Reading a nanobody interface through its side chains

The target is a plasmid stabilization system protein from Campylobacterales, possibly a single domain of it: MYKIILHKKVIKFINSRNPKDKQKIKEKFELLQNNPYPSNYNIDVKKMRNANGFRLRISDYRFLYDVVEDELIIYMENGDNRGDIY

The starting binder is a nanobody of 123 residues: QVQLVESGGGLVQAGGSLRLSCAASGSISSINTMGWYRQAPGKERELVAAINSAGRADYADSVKGRFTISRDNAKNTVYLQMNSLKPEDTAVYYCNFEVLDSSGRWGFGPTYWGKGTPVTVSS

Here is the predicted structure of the unmutated complex.
């Protein structure tokens, strides 16, 4: 299982969502811990072509993260509503 | 340590109203999500309503338009106004508070449950 480490701004973003969306984010993060790559068909992940890392979509939200495979760590640096992460 | 005390449950006729309250004690500025759950005999506990510290609320489809959740941040108290009650609303109602804890997983701090307050809606 991978460990997810969130930037403080991602934690703030999650905690300002309505409770239903916060719970959905938790459920999707639990699935991300099992397999953070696009081969995980239970979540909407793509490798970013013009930047390092990956993007996870949950409803109207997008989360950007990097994977440190040797340590089994997911570093999640950004989360926002669709279209605002860049 | 956070302790939760529910009140306001009881017996009411269908079409009637009840107002549930749940107050927390302890470190109070760190509470984010306050919620109400219910469990009828032989069923799993289900979410009824939840509200975050900014006042954003969600409701189960079965209670939308009939139930209203609100909170008083100064008193660390959550309320559930239940109107137009139906026999299928009969359950034990539990409050649940999420304490924000910087050591919590992904900003999901520990949650605390009340003891429950029974609500019976007679036809």
């Amino acid at each position: 299982m991978y460990k997810i480490i969130l930037h403080k701004k991602v934690i703030k973003f999650i905690n300002s969502r309505n409770p239903k969306d916060k719970q959905k984010i938790k459920e999707k993060f639990e699935l991300l811990q099992n397999n953070p790559y696009p081969s995980n068909y239970n979540i909407d992940v793509k490798k970013m072509r013009n930047a390092n890392g990956f993007r996870l979509r949950i409803s109207d939200y997008r989360f950007l993260y990097d994977v440190v495979e040797d340590e089994l760590i997911i570093y999640m640096e950004n989360g926002d509503n669709r279209g605002d992460i860049y | 340590q956070v302790q939760l005390v529910e009140s306001g449950g009881g017996l009411v006729q269908a079409g009637g109203s009840l107002r549930l309250s749940c107050a927390a004690s302890g470190s109070i500025s760190s509470i984010n999500t306050m919620g109400w759950y219910r469990q009828a005999p032989g069923k799993e506990r289900e979410l009824v309503a939840a509200i975050n510290s900014a006042g954003r609320a969600d409701y189960a489809d079965s209670v939308k338009g009939r139930f209203t959740i609100s909170r008083d941040n100064a008193k660390n108290t959550v309320y559930l106004q239940m109107n137009s009650l139906k026999p299928e609303d009969t359950a034990v109602y539990y409050c649940n508070f999420e304490v924000l804890d910087s050591s919590g997983r992904w900003g999901f701090g520990p949650t605390y449950w009340g003891k429950g307050t029974p609500v019976t809606v007679s036809s």

The site includes the target's strand residues Ile4 and Leu6, helical residues from Ile11 to Phe29, and a loop at Arg17 and Asn18. It offers both greasy surface and polar groups. Numbering runs sequentially along each chain, with no antibody scheme. Every structure and every shift in binding here comes from computation, not measurement.

Q: True or false: p.Ala50Asn, in CDR2, changes predicted binding very little.

A: False; it deteriorates sharply. The binder's Ala50 packs against the target's Pro19, and the variant cannot be placed with confidence. A larger, polar amide probably fits poorly against that nonpolar ring. The starting binder remains the working design.

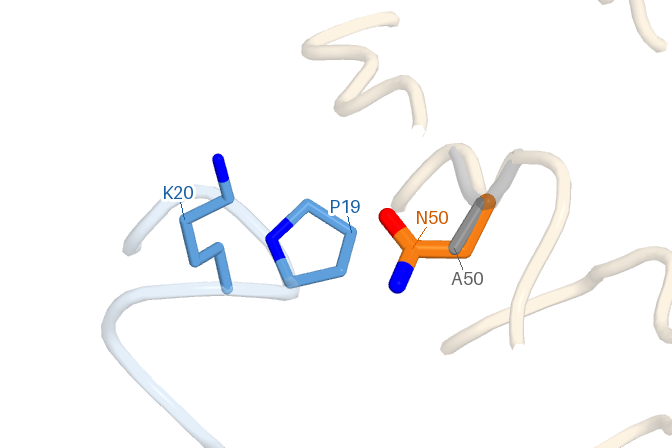
The change p.Ala50Asn, laid onto the earlier pose near Pro19 and Lys20, with the old side chain gray, the new one orange and target residues blue. The close-ups each come from a single predicted structure, whose polar contacts are dashed; the text follows the consensus of the predictions, so the two can differ.

Q: Is the binder with p.Glu98Val, in CDR3, predicted to be weaker or stronger?

A: Much weaker. Glu98 forms a salt bridge with the target's Lys22, which valine cannot do. No reliable pose emerges, but the missing charge partner is a likely cause. We keep Glu98.

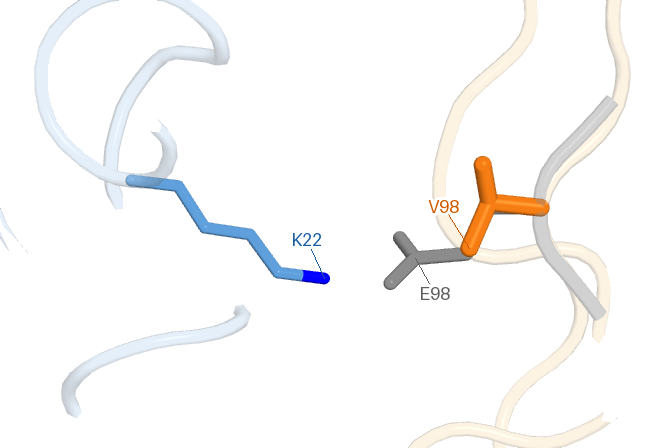
The change p.Glu98Val, laid onto the earlier pose beside the target's Lys22.

Q: If p.Asn52Asp goes into CDR2, is the modelled complex more or less stable?

A: Far less stable. Asn52 hydrogen-bonds to the backbone of the target's Arg17 and rests on Pro19. The variant's pose is uncertain, but aspartate has nearly the same shape, so the trouble may be its charge or its lack of a hydrogen-bond donor. Asn52 stays.

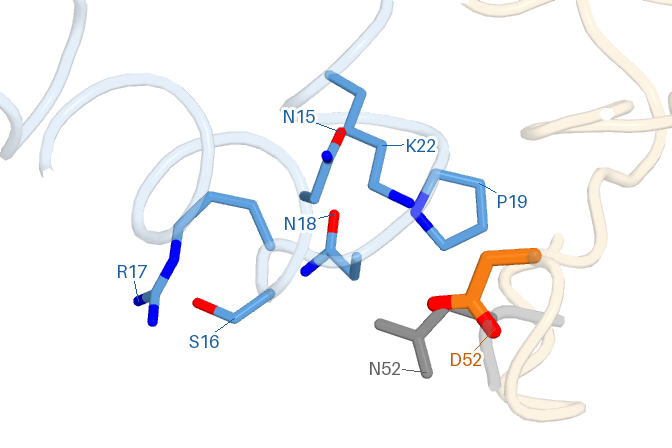
The change p.Asn52Asp, with target residues including Arg17 and Pro19.

Q: True or false: p.Trp106Ile with p.Phe108Trp, both in CDR3, leaves predicted binding much as it is.

A: False; it deteriorates. Trp106 spreads over the target's Ile4, Leu6, Lys26, Phe29, Glu30 and Gln33, while Phe108 touches Ile14, Lys22 and Lys26. Shrinking one and enlarging the other may spoil the fit, but with no dependable pose and two changes, we cannot assign blame. Neither is kept.

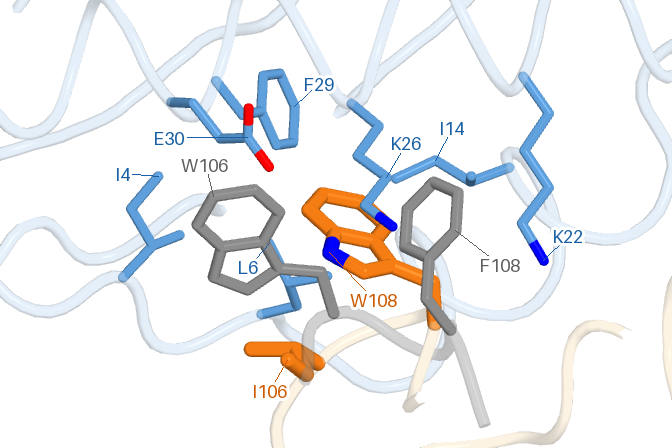
The changes p.Trp106Ile and p.Phe108Trp, with target residues including Ile4, Leu6, Ile14 and Phe29.

Q: Should we expect weaker or stronger binding with p.Asp58Met, in CDR2?

A: Far weaker, by prediction. Asp58 lies against the target's Asn18 and Lys20, hydrogen-bonding to the former and to the backbone of the latter. Methionine is a poor substitute for those oxygens, which may be why the variant finds no settled position. We keep Asp58.

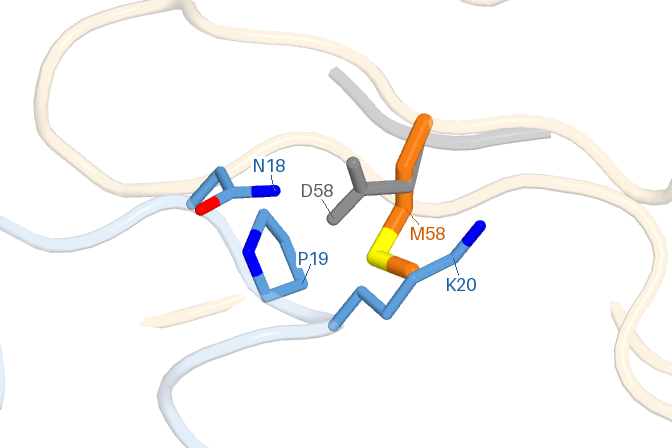
The change p.Asp58Met, laid onto the earlier pose near the target's Asn18, Pro19 and Lys20.

Q: Does p.Arg105Met, in CDR3, make the computed complex more or less stable?

A: Less stable. Arg105 pairs with the target's Glu30. Methionine offers length without charge, so losing that salt bridge is a plausible cost, although the new pose is unreliable. Arg105 stays.

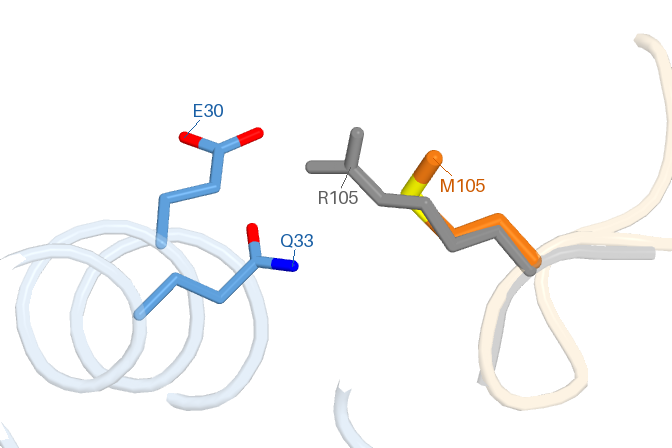
The change p.Arg105Met, with the target's Glu30 and Gln33.

Q: True or false: p.Ile51Ser in CDR2, together with p.Phe108Val, hardly alters predicted binding.

A: False; it worsens. Ile51 only grazes the target's Pro19, whereas Phe108 packs against Ile14, Lys22 and Lys26. Valine may cover too little, or serine may unsettle CDR2; the variant's uncertain placement cannot tell us which. Both changes are dropped.

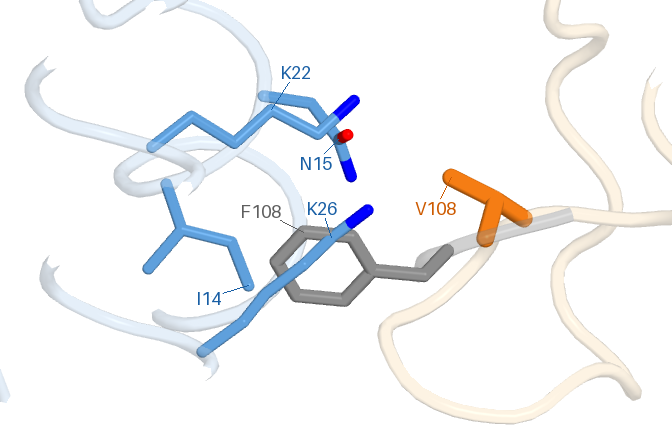
The change p.Phe108Val, with the target's Ile14, Asn15, Lys22 and Lys26.

Q: Weaker or stronger in the model: the binder with p.Tyr59Lys, in CDR2?

A: Neither. Tyr59 just brushes the target's Lys20, and lysine makes no lasting contact. This side chain seems to contribute little. With nothing gained, the working design stands.

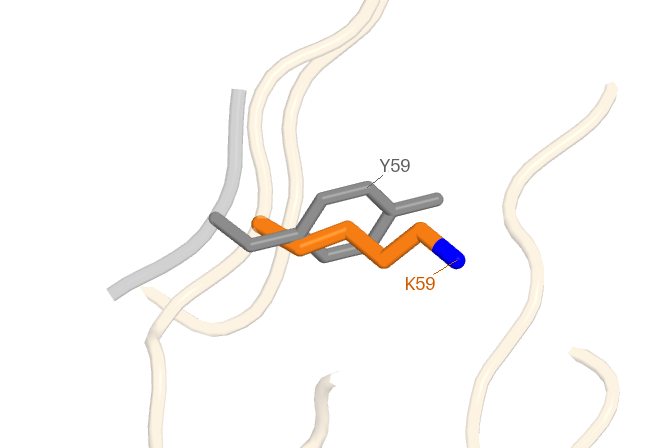
The change p.Tyr59Lys, with no target residue near enough to draw.

Q: With p.Arg105Asn, is the predicted complex more or less stable?

A: Less stable. The salt bridge to the target's Glu30 disappears, and asparagine finds no steady partner. The binder's Trp106 gains a hydrogen bond to the backbone of the target's Ile4, apparently too little to compensate. Both neutral replacements suggest that the charge helps in this pose, and we keep arginine.

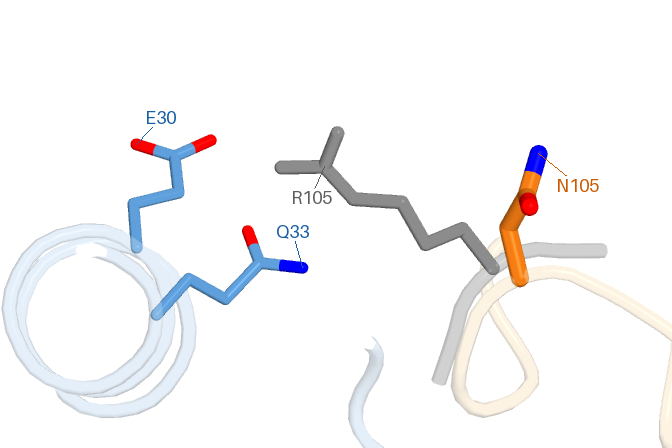
The change p.Arg105Asn, with the target's Glu30 and Gln33.

Q: True or false: p.Asn52Tyr plus p.Tyr59Gln has little effect on computed binding.

A: False; it falls steeply, and no trustworthy pose remains. A bulky ring replaces the amide that binds the target's Arg17 backbone beside Pro19, while position 59 has only a glancing contact with Lys20. Earlier rounds make position 52 the likelier culprit, though it is not isolated here. Neither change survives.

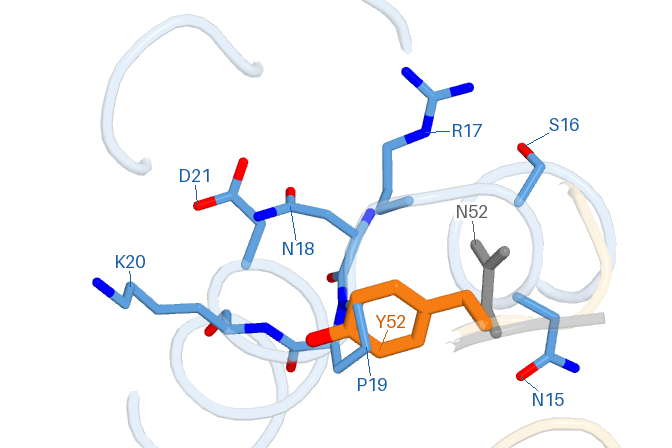
The change p.Asn52Tyr, laid onto the earlier pose near the target's Arg17, Asn18 and Pro19.

Q: Is predicted binding weaker or stronger with p.Asn32Asp, in CDR1, and p.Tyr59Phe?

A: Much weaker. Asn32 hydrogen-bonds to both the side chain and backbone of the target's Asn15, and aspartate cannot donate as the amide does. That looks more serious than removing a hydroxyl from the peripheral Tyr59, but the changes come together and the pose is in doubt. We discard both.

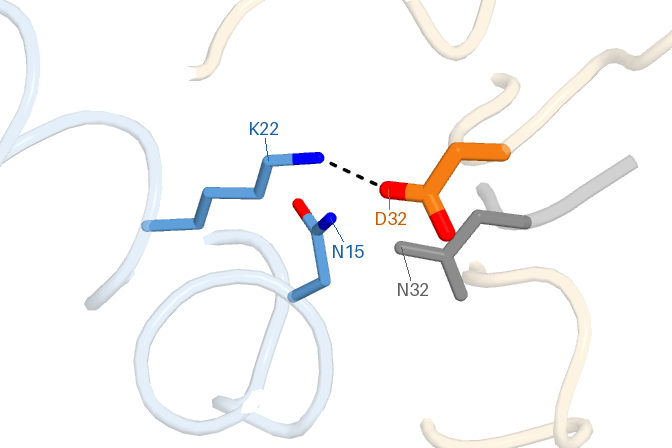
The change p.Asn32Asp, with the target's Asn15 and Lys22.

Q: If p.Arg56Ile enters CDR2, is the modelled complex more or less stable?

A: About equally stable. Arg56 hydrogen-bonds to the backbone of the target's Ser16 and packs on Asn18, but sits near the like-charged Arg17. Isoleucine keeps only the packing, so the lost bond and the relieved repulsion may cancel. Arg56 remains.

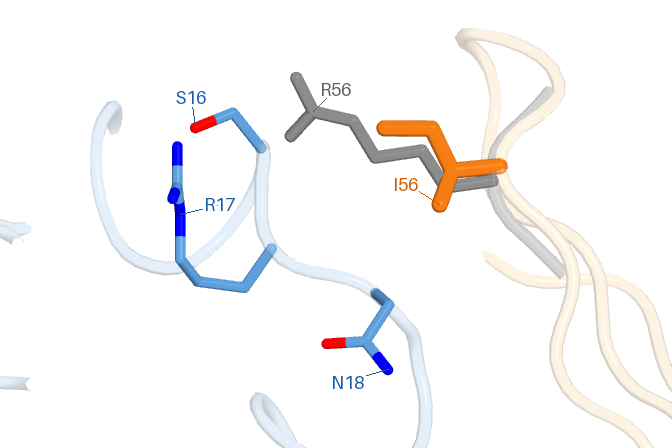
The change p.Arg56Ile, with the target's Ser16, Arg17 and Asn18.

Q: True or false: p.Gly107Pro, in CDR3, makes little difference to predicted binding.

A: False; it improves greatly. Gly107 scarcely reaches the target's Ile11, Asn15 and Lys22. Proline packs against Leu6, Ile11 and Ile14, and its backbone hydrogen-bonds to Lys22. The binder's Phe108 also gains Ile25 and Phe29. The ring probably fills a hydrophobic gap while stiffening the loop.

There is a price: Arg105 loses its salt bridge to the target's Glu30, and Trp106 leaves Lys26 and Phe29. The new packing appears to outweigh these losses, and this becomes the working design.

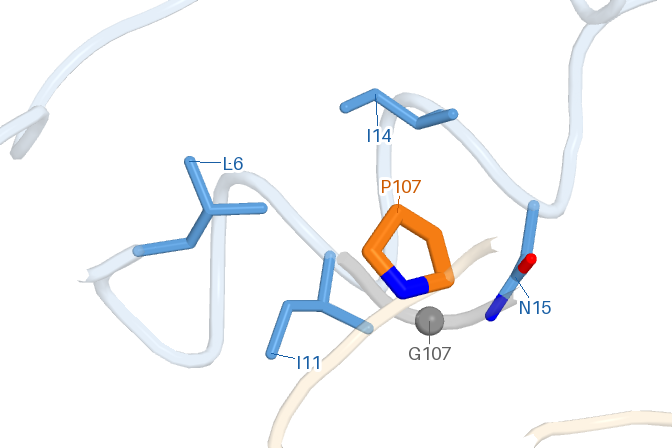
The change p.Gly107Pro, with the target's Leu6, Ile11, Ile14 and Asn15.

Q: Weaker or stronger, as computed: the binder with p.Gly104Tyr and p.Phe108His, both in CDR3?

A: Far weaker. Gly104 lightly touches the target's Ile11, and Phe108 now lies against Ile14, Lys22, Ile25, Lys26 and Phe29. Histidine may be too polar for that patch, or tyrosine may crowd the loop. No credible pose settles the matter, and neither is kept.

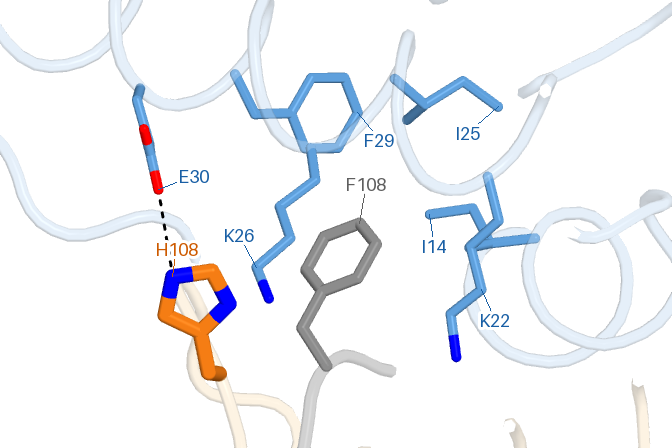
The change p.Phe108His, with target residues including Ile14, Ile25 and Phe29.

Q: If p.Leu100Phe and p.Phe108Trp go into CDR3, is the predicted complex more or less stable?

A: More stable. Leu100 hardly meets the target's Asn15, whereas phenylalanine packs against it, and the binder's Asn32 picks up a hydrogen bond to that same residue. Trp108 covers the same five target residues as Phe108, perhaps more fully. We cannot divide the credit, and both changes join Pro107 in the working design.

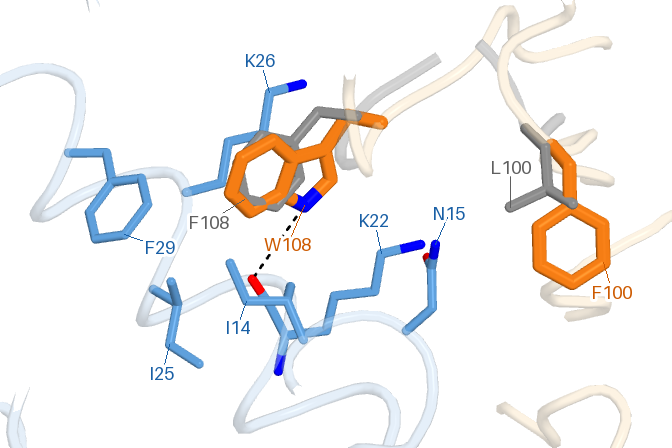
The changes p.Leu100Phe and p.Phe108Trp, with target residues including Ile14, Asn15, Ile25 and Phe29.

Q: True or false: p.Trp108Ile barely shifts predicted binding.

A: False; it drops sharply, and the pose becomes uncertain. Isoleucine is hydrophobic but presumably too small to span the target's Ile14, Lys22, Ile25, Lys26 and Phe29. Greasiness alone seems insufficient, so Trp108 stays.

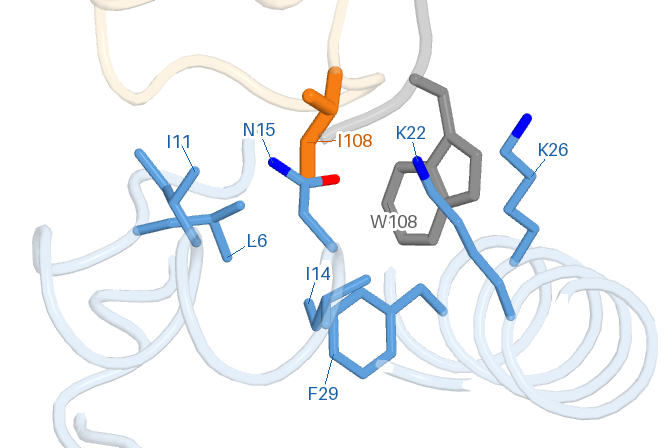
The change p.Trp108Ile, with target residues including Ile14, Lys22, Lys26 and Phe29.

Q: Is the binder with p.Trp108Phe and p.Thr111Asp, both in CDR3, predicted to be weaker or stronger?

A: Weaker. Phenylalanine touches the same target residues as tryptophan, and position 111 has no steady contact either way, so the contacts do not explain the decline. The smaller ring or the added charge could be responsible. We keep neither.

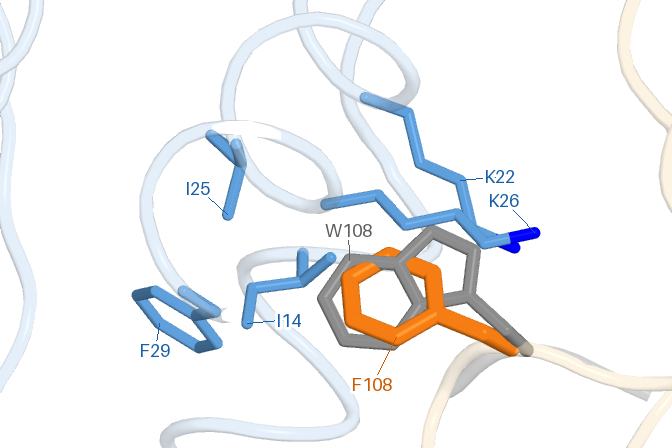
The change p.Trp108Phe, with the target's Ile14, Lys22, Ile25, Lys26 and Phe29.

Q: Do p.Arg105Trp and p.Trp108Asp together leave the modelled complex more or less stable?

A: Far less stable, with no convincing pose. Arg105 by now only skims the target's Ile11, while Trp108 covers the patch around Ile14, Ile25 and Phe29. A small charged group there is the more obvious suspect, though the bulk at 105 could contribute. Both are dropped.

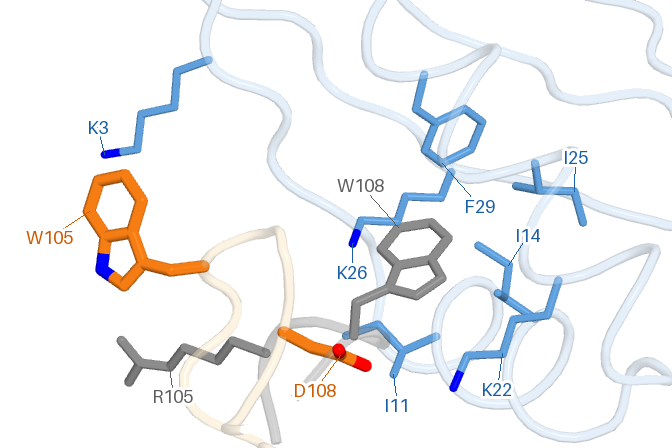
The changes p.Arg105Trp and p.Trp108Asp, laid onto the earlier pose near target residues including Ile11, Ile14 and Phe29.

Q: True or false: p.Tyr59Asn changes predicted binding very little.

A: True. Tyr59 here hydrogen-bonds through its backbone to the target's Lys20, and asparagine holds no steady contact. That bond appears dispensable, and the working design is unchanged.

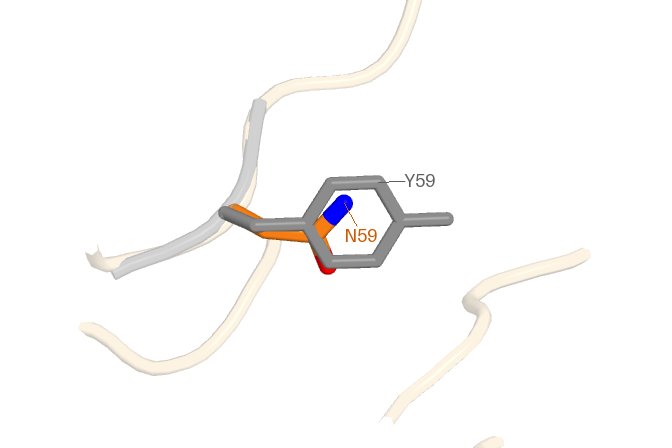
The change p.Tyr59Asn, with no target residue near enough to draw.

The best design overall carries p.Leu100Phe, p.Gly107Pro and p.Phe108Trp. It has a confidently modelled interface and is predicted to bind far better than the starting binder: QVQLVESGGGLVQAGGSLRLSCAASGSISSINTMGWYRQAPGKERELVAAINSAGRADYADSVKGRFTISRDNAKNTVYLQMNSLKPEDTAVYYCNFEVFDSSGRWPWGPTYWGKGTPVTVSS

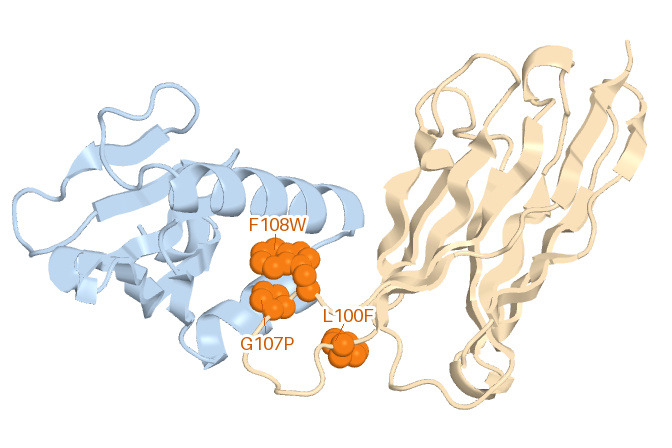
The whole final complex, with the target pale blue, the binder pale orange and the side chains that differ from the start as orange spheres.

What does this target want? The predictions favor broad hydrophobic cover from CDR3: proline at 107 against the target's Leu6, Ile11 and Ile14, and a large aromatic at 108 over Ile14, Ile25 and Phe29. Trp106 extends that cover to Ile4 and Leu6, and Phe100 rests on Asn15, although neither is tested alone.

They also favor keeping the binder's polar anchors: Glu98 for the target's Lys22, Asp58 for Asn18 and Lys20, Asn52 for the Arg17 backbone, and probably Asn32 for Asn15. Small Ala50 suits Pro19. Positions 56 and 59 tolerate the single replacements tried, and the Arg105 salt bridge helps early but is absent from the best design. The predictions argue against shrinking residue 108 or making it polar, crowding Pro19, turning the anchoring amides into acids, and trading the anchoring acids for nonpolar side chains.